A proline in one of the target's helices is the landmark of this site, with three side chains of the starting binder gathered against it. The target is a type II toxin-antitoxin system PemK/MazF family toxin from the Terrabacteria group, possibly a single domain of it, and the binder is a nanobody.

Target sequence: MRGDIHRLRAPQGRRGHEQAGERFAVILQSDDLMLSTVLVAPTSRSALPRSFRPTISIGGERTQVLVEQTSAVAPERLGSLVGHVSREELDGIDGALRLALQLD

Starting nanobody: QVQLVESGGGVVQTGDSLMLSCTVSGHISNSYIIGWFRQTPRKQREFVAAIWSSLRVAIYGNSVKGRFTVSRDNAKNMVYLRMNSLKPEDTAVYFCAVLEDLDGDKKNPNSYGYWGQGTQVTVSS

The two are predicted to dock like this:
Amino acid sequence: MRGDIHRLRAPQGRRGHEQAGERFAVILQSDDLMLSTVLVAPTSRSALPRSFRPTISIGGERTQVLVEQTSAVAPERLGSLVGHVSREELDGIDGALRLALQLD
Amino acid sequence: QVQLVESGGGVVQTGDSLMLSCTVSGHISNSYIIGWFRQTPRKQREFVAAIWSSLRVAIYGNSVKGRFTVSRDNAKNMVYLRMNSLKPEDTAVYFCAVLEDLDGDKKNPNSYGYWGQGTQVTVSS
């Protein structure tokens, strides 16, 4: 459901060019859409802070949501559900998306 | 425990459609996948399709993509497999199964912890 946090695996047949390790993604796709892929924003603990990168907490650790890297991913890349963003965190993500996409 | 019961199997002709049902009951985690697999004698179980419990997304095996559709009715705890344009090669026992560890390989039968008893589908030429 929108706002859920899943582990995110590397694409099939690739090792990934960024550091291997635990990656997470926040589900951004509307719960009303039925698609063959899933719209997500990845997270990163090491990314530089930006006004369009809201902070959320995963397992007690602060991380940034990279809304500018929102993409469609194959469903097979979604691993375990590890959490759900708070209402305040989701509002921050929505605001960051509006900023990044110039929707206001 | 989780219990799965398939129904809707039978004998049909090449080109026909058939819908299988899977009733899911018992204690299940908040986020899981229902998978459909099929097996012919002397062969390993083949992945057919899977659908997420909490996401509106499904995946398909290459041999059935475009012909089969998986869907769910959460109010009835039911999962359906609509099989169109059936071929003799689709003849098999069809099973539904539950995957609760979403870190597992969704297309590997060994990732699924609970299985139904299966329903026979036979497609005559």
């Amino acid at each position: 459901m929108r706002g859920d946090i899943h582990r995110l695996r590397a694409p099939q047949g690739r090792r990934g060019h960024e550091q291997a390790g635990e990656r997470f993604a926040v589900i951004l796709q509307s719960d009303d859409l039925m698609l063959s892929t899933v719209l997500v924003a990845p997270t990163s603990r090491s990314a530089l802070p930006r006004s369009f990168r809201p902070t959320i907490s995963i397992g007690g650790e602060r991380t940034q949501v990279l809304v500018e890297q929102t993409s469609a991913v194959a469903p097979e890349r979604l691993g375990s559900l590890v959490g759900h963003v708070s209402r305040e965190e989701l509002d921050g993500i929505d605001g960051a998306l509006r900023l990044a996409l110039q929707l206001d | 425990q989780v219990q799965l019961v398939e129904s809707g199997g039978g004998v049909v002709q090449t080109g026909d459609s058939l819908m299988l049902s899977c009733t899911v009951s018992g204690h299940i985690s908040n986020s899981y996948i229902i998978g459909w697999f099929r097996q012919t004698p002397r062969k390993q179980r083949e992945f057919v399709a899977a659908i997420w419990s909490s996401l509106r997304v499904a995946i398909y095996g290459n041999s059935v993509k475009g012909r089969f559709t998986v869907s769910r009715d959460n109010a009835k705890n039911m999962v359906y497999l609509r099989m169109n344009s059936l071929k003799p090669e689709d003849t098999a026992v069809y099973f539904c199964a539950v995957l609760e560890d979403l870190d597992g390989d969704k297309k590997n039968p060994n990732s699924y912890g609970y299985w139904g008893q299966g329903t026979q589908v036979t497609v005559s030429s």

All structures and binding effects here are computed, and none has been tested experimentally. Residues are numbered sequentially along each chain, not by an antibody scheme. Each step makes one or two swaps in the reference, the best design so far, which begins as the starting nanobody.

## Step 1: position 107

Problem: If the K107G variant were made, would it lose grip on the target?

Solution: No, its predicted grip stays about the same. Lys107 in CDR3 forms a salt bridge with target Glu76, whereas glycine makes no steady contact. A backbone hydrogen bond between binder Arg56 and target Leu35 also goes. The bridge seems dispensable, but nothing is gained, so the reference stays.

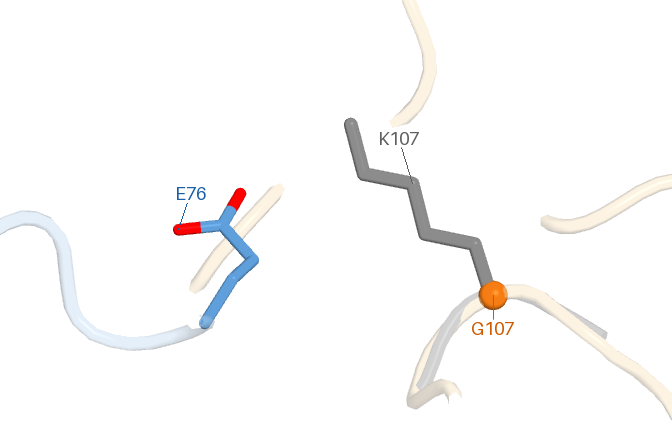
K107G beside target Glu76, with the old side chain gray, the new residue orange and the target blue. Only one of the repeated predictions is pictured each time, with dashes for its possible hydrogen bonds; the text counts only contacts that most of the models share.

## Step 2: positions 55 and 56

Problem: Do L55H and R56Y together sacrifice binding strength?

Solution: Yes, much predicted strength is sacrificed. In CDR2, Leu55 rests on target Ile27, while Arg56 lies against Leu33 and Met34 and hydrogen-bonds to the backbone of Asp31 and Leu35. With two aromatic rings in their place, the binder has no reliable modelled position. Neither swap can be blamed alone, and both are dropped.

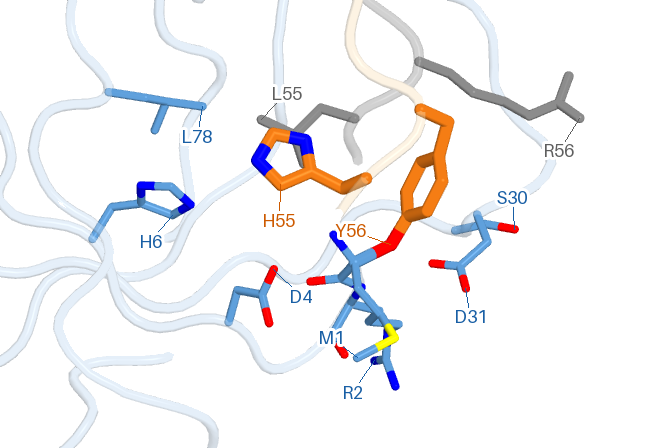
L55H and R56Y near target Met1, Asp4, Asp31 and Leu78.

## Step 3: position 55

Problem: Does L55V weaken binding?

Solution: Yes, predicted binding falls sharply. Valine is hydrophobic like leucine, but shorter and branched next to the backbone, so it may fit poorly against target Ile27. With no dependable model of the complex, that is only an inference. Leucine stays.

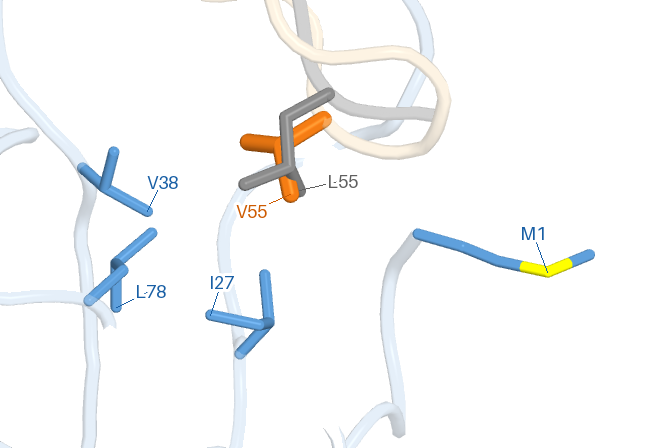
L55V among target Met1, Ile27, Val38 and Leu78.

## Step 4: position 56

Problem: Would you expect R56G to destabilise the complex?

Solution: Yes, the complex is predicted to be less stable. Glycine keeps the backbone hydrogen bond to target Leu35, but loses the bond to Asp31 and the packing on Leu33 and Met34. A long side chain seems useful along this target loop, and arginine is retained.

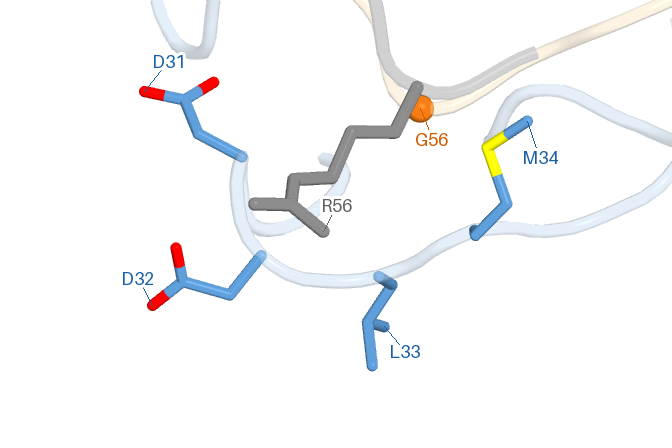
R56G beside target Asp31, Asp32, Leu33 and Met34.

## Step 5: position 102

Problem: Does L102T bring about stronger binding than the reference?

Solution: No, predicted binding weakens greatly. Leu102 in CDR3 lies on target Gly79, where the lack of a side chain lets it approach the backbone. Small, polar threonine may cover that spot poorly, though the variant cannot be placed with confidence. It is set aside.

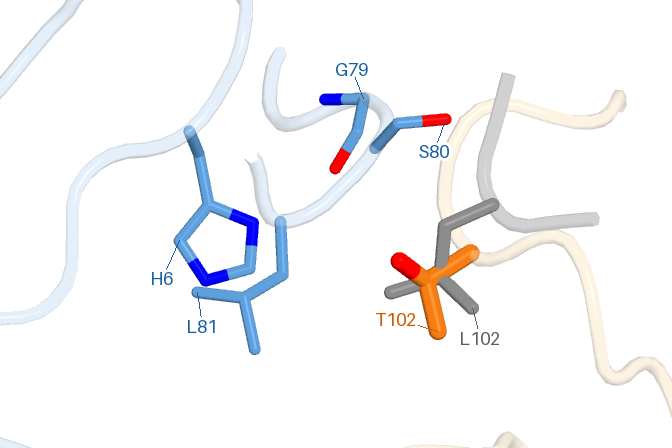
L102T, laid onto the earlier design's pose, near target Gly79, Ser80 and Leu81.

## Step 6: position 102

Problem: If the L102F variant were made, would it lose grip on the target?

Solution: Yes, its predicted grip loosens greatly, and its placement is uncertain. Phenylalanine is hydrophobic but offers a broad, rigid ring where leucine meets target Gly79. Taken with threonine, this suggests that shape matters here. Leucine remains.

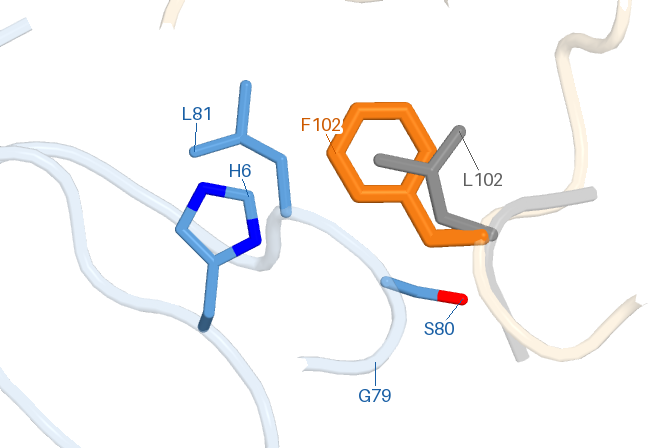
L102F near target His6, Gly79, Ser80 and Leu81.

## Step 7: position 57

Problem: Does V57L sacrifice binding strength?

Solution: Yes, predicted strength drops. Val57 in CDR2 nestles against target Ser36, Val38 and Pro75. Leucine is longer and may crowd that space, although no trustworthy arrangement emerges to show it. The reference keeps valine.

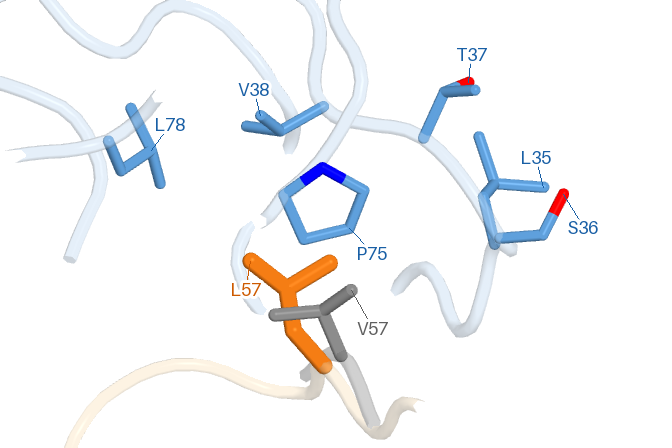
V57L among target Ser36, Val38, Pro75 and Leu78.

## Step 8: positions 52 and 56

Problem: Do W52Y and R56K together weaken binding?

Solution: No, predicted binding looks unaffected. Tyr52 in CDR2 keeps tryptophan's packing on target Pro75 and adds hydrogen bonds to the backbone of Pro75 and Leu78. Lys56 retains only the Met34 contact among those arginine makes. Gain and loss may cancel, but the swaps are not tested separately, and neither is kept.

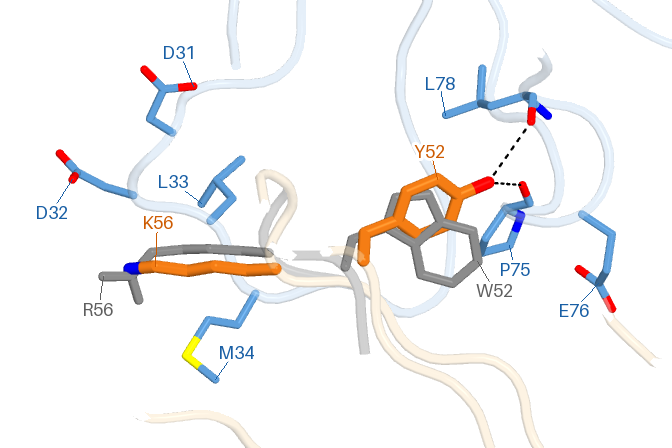
W52Y and R56K with target Asp31, Met34, Pro75 and Leu78.

## Step 9: position 57

Problem: Would you expect V57T to destabilise the complex?

Solution: Yes, the prediction is a less stable complex, with no clear binding position. Threonine resembles valine in shape but trades a methyl for a hydroxyl, which probably suits nonpolar target Val38 and Pro75 less well. Valine stays.

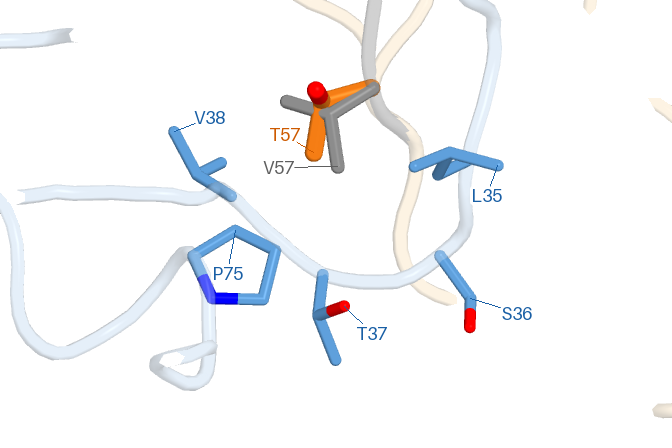
V57T, laid onto the earlier design's pose, near target Ser36, Val38 and Pro75.

## Step 10: position 54

Problem: Does S54D bring about stronger binding than the reference?

Solution: No, predicted binding about matches it. This CDR2 residue bonds backbone to backbone with target Met1, whether it is serine or aspartate. Aspartate also brings a negative charge close to target Asp4, with no evident net cost. The swap is not adopted.

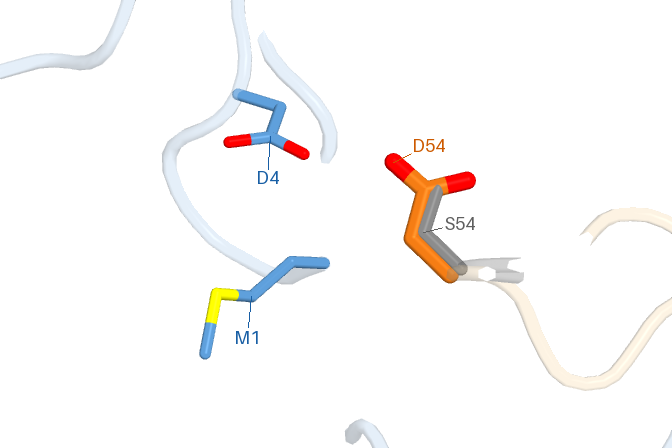
S54D beside target Met1 and Asp4.

## Step 11: positions 56 and 58

Problem: If a variant with R56G and A58T were made, would it lose grip on the target?

Solution: Yes, its predicted grip loosens greatly. The arginine that lines the target's Asp31 to Leu35 loop is gone, and the binder cannot be placed reliably. R56G alone costs less, so threonine may add to the harm, although Ala58 has no steady target contact to explain this. Both are discarded.

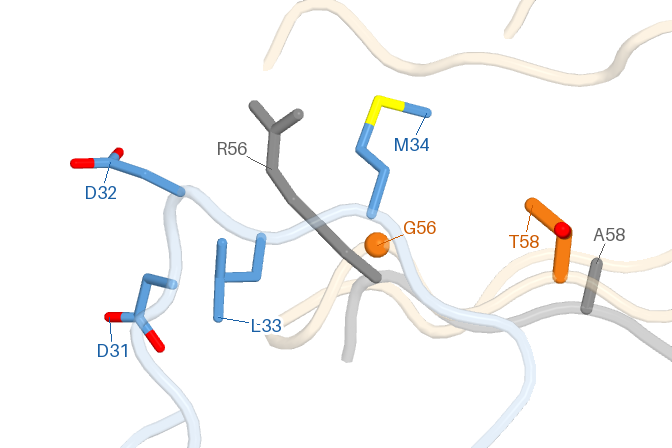
R56G and A58T near target Asp31, Asp32, Leu33 and Met34.

## Step 12: position 101

Problem: Does D101T sacrifice binding strength?

Solution: Yes, predicted strength falls, and the modelled placement becomes doubtful. Asp101 in CDR3 only grazes target Ser80, so its contacts do not explain the loss. It may help shape its own loop, and it is retained.

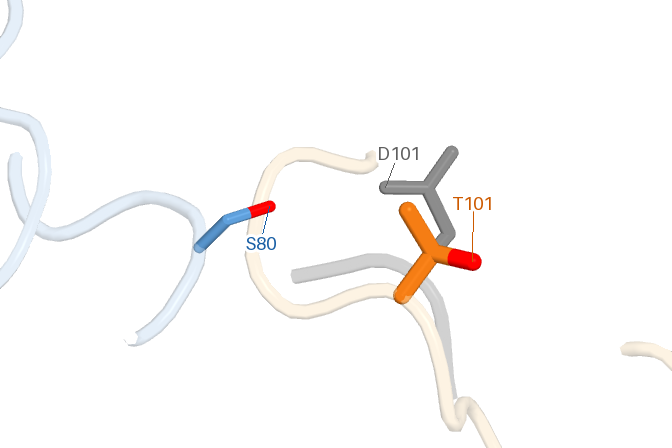
D101T, laid onto the earlier design's pose, near target Ser80.

## Step 13: position 55

Problem: Does L55E weaken binding?

Solution: Yes, predicted binding is far weaker. Glutamate puts a charge where leucine meets hydrophobic target Ile27. Burying it there would probably be costly, though no convincing model shows where it goes. The reference is unchanged.

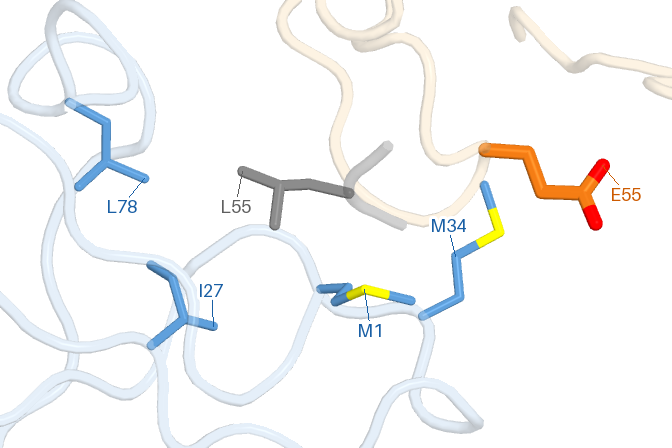
L55E, laid onto the earlier design's pose, among target Met1, Ile27, Met34 and Leu78.

## Step 14: position 55

Problem: Would you expect L55P to destabilise the complex?

Solution: No, the complex is predicted to be more stable. Where leucine touches target Ile27, proline settles against Val38 and Leu78. Binder Ser54 now reaches the Met1 backbone through its side chain, and binder Arg56 gives up its bond to Asp31. Since valine fares badly, small size alone is an unlikely cause; proline's ring may both fit the hydrophobic patch and stiffen CDR2. This variant becomes the reference.

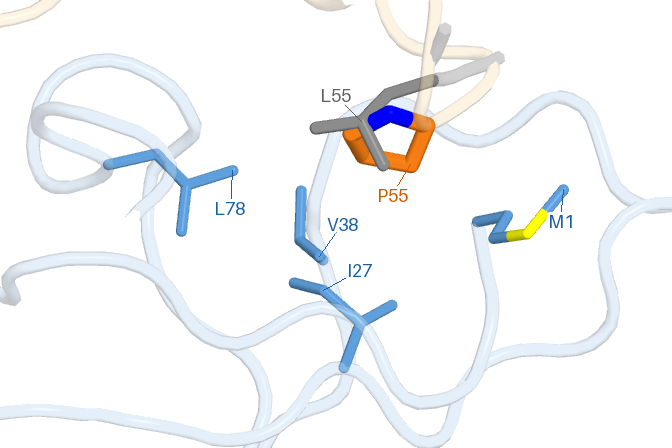
L55P among target Met1, Ile27, Val38 and Leu78.

## Step 15: position 57

Problem: Does V57I bring about stronger binding than the reference?

Solution: No, predicted binding weakens. Isoleucine touches target Val38 and Pro75 just as valine does, so the contacts offer no explanation. Alongside leucine and threonine, it suggests a snug, nonpolar space with little room for another carbon. Valine is kept.

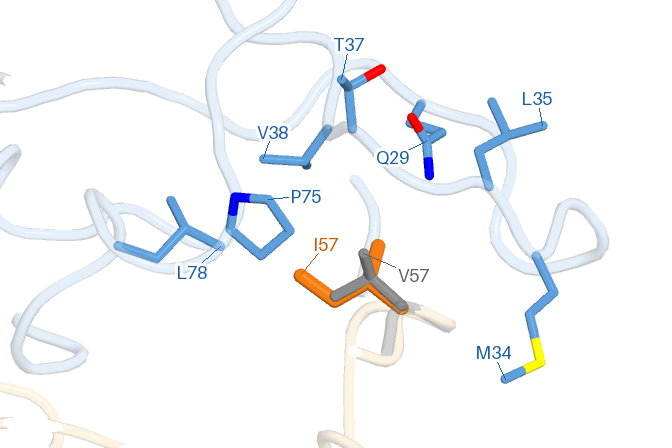
V57I near target Leu35, Val38, Pro75 and Leu78.

## Step 16: position 30

Problem: If the N30R variant were made, would it lose grip on the target?

Solution: No, its predicted grip tightens. Asn30 in CDR1 has no steady partner, while the longer, positively charged arginine forms a salt bridge with target Asp4. Binder Arg56 also picks up a contact with target Asp32. The new charge pair is the likely benefit, and N30R joins L55P in the reference.

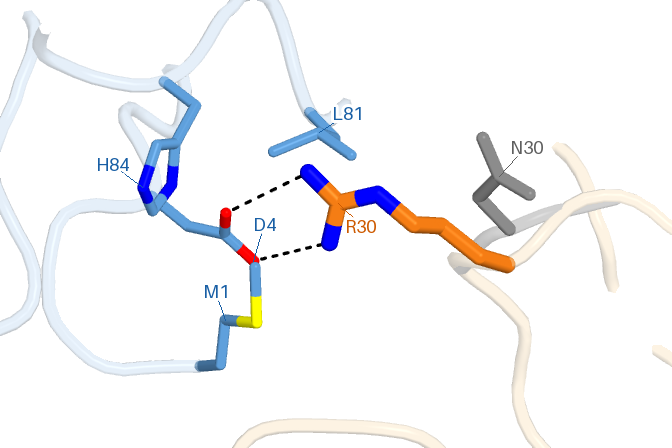
N30R near target Met1, Asp4, Leu81 and His84.

## Step 17: positions 54 and 58

Problem: Do S54T and A58Y together sacrifice binding strength?

Solution: No, predicted strength improves. Thr54 keeps serine's hydrogen bond to the target Met1 backbone. Ala58 only brushes target Met34 and Leu35, but Tyr58 spreads over both and Ser36, and bonds backbone to backbone with Leu35. Binder Pro55 gains Ile27, while binder Arg56 leaves Asp32 and Leu33. The broader packing may help, but the credit belongs to the pair, and both enter the reference.

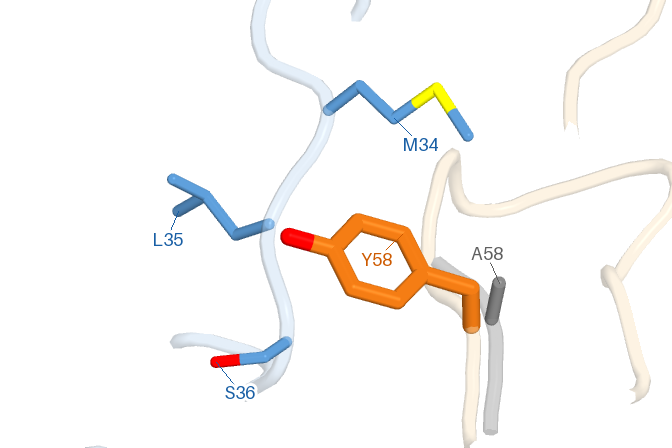
A58Y beside target Met34, Leu35 and Ser36.

## Step 18: position 55

Problem: Does P55L weaken binding?

Solution: Yes, predicted binding drops steeply. Proline covers target Ile27, Val38 and Leu78, whereas the restored leucine meets only Met1. Contacts gained elsewhere, by binder Arg56 with Asp32 and Leu33 and by binder Asp103 with Gly79, do not compensate. Leaving the hydrophobic patch is the probable cost, so proline stays.

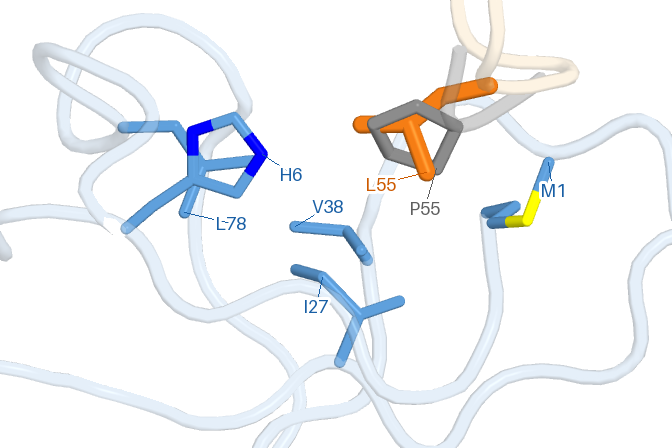
P55L among target Met1, Ile27, Val38 and Leu78.

## Step 19: position 31

Problem: Would you expect S31I to destabilise the complex?

Solution: Yes, predicted stability declines. Serine and isoleucine at this CDR1 position both touch target Leu81. Elsewhere, binder Pro55 loses Ile27, Tyr58 loses its backbone bond to Leu35, and Lys106 stops packing on Glu76. The added bulk may nudge the binder out of position. Serine is retained.

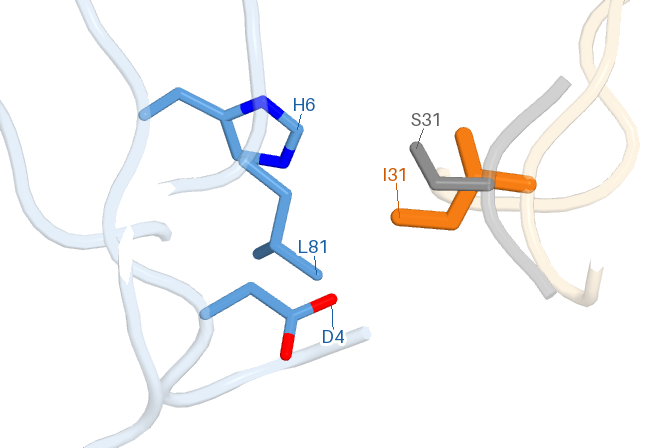
S31I near target Asp4, His6 and Leu81.

## What the target asks of a binder

The best design carries N30R, S54T, L55P and A58Y. It is predicted to bind far better than the start, with a confidently modelled interface.

Final nanobody: QVQLVESGGGVVQTGDSLMLSCTVSGHISRSYIIGWFRQTPRKQREFVAAIWSTPRVYIYGNSVKGRFTVSRDNAKNMVYLRMNSLKPEDTAVYFCAVLEDLDGDKKNPNSYGYWGQGTQVTVSS

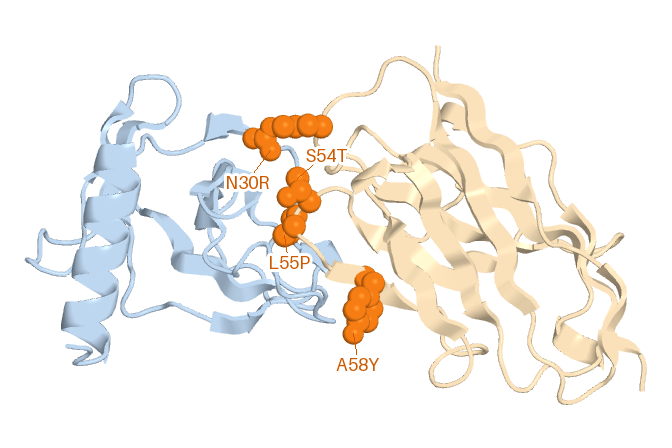
The final complex, with the target pale blue, the binder pale orange and the side chains that differ from the start as orange spheres.

The predictions favor a closely fitted CDR2. They prefer proline at binder position 55 against target Ile27, Val38 and Leu78, and valine at 57 against Val38 and Pro75, with Trp52 and Ile59 also resting on Pro75. Along the target's Met34 and Leu35, they favor a long side chain such as arginine at 56, and tyrosine at 58, the latter tested only together with threonine at 54.

In CDR1, they favor arginine at 30 to pair with target Asp4, and a small residue at 31 beside Leu81. In CDR3, they favor keeping Asp101, and Leu102 over target Gly79. Binder Asp103 and Lys106 hydrogen-bond to the target's Glu76 to Ser80 stretch but are never varied, while the salt bridge from Lys107 appears optional.

The predictions argue against glutamate, valine or a return to leucine at 55, glycine at 56, larger or polar residues at 57, threonine at 101, threonine or phenylalanine at 102, and isoleucine at 31. At the hydrophobic contacts, they favor the right shape over simply adding bulk.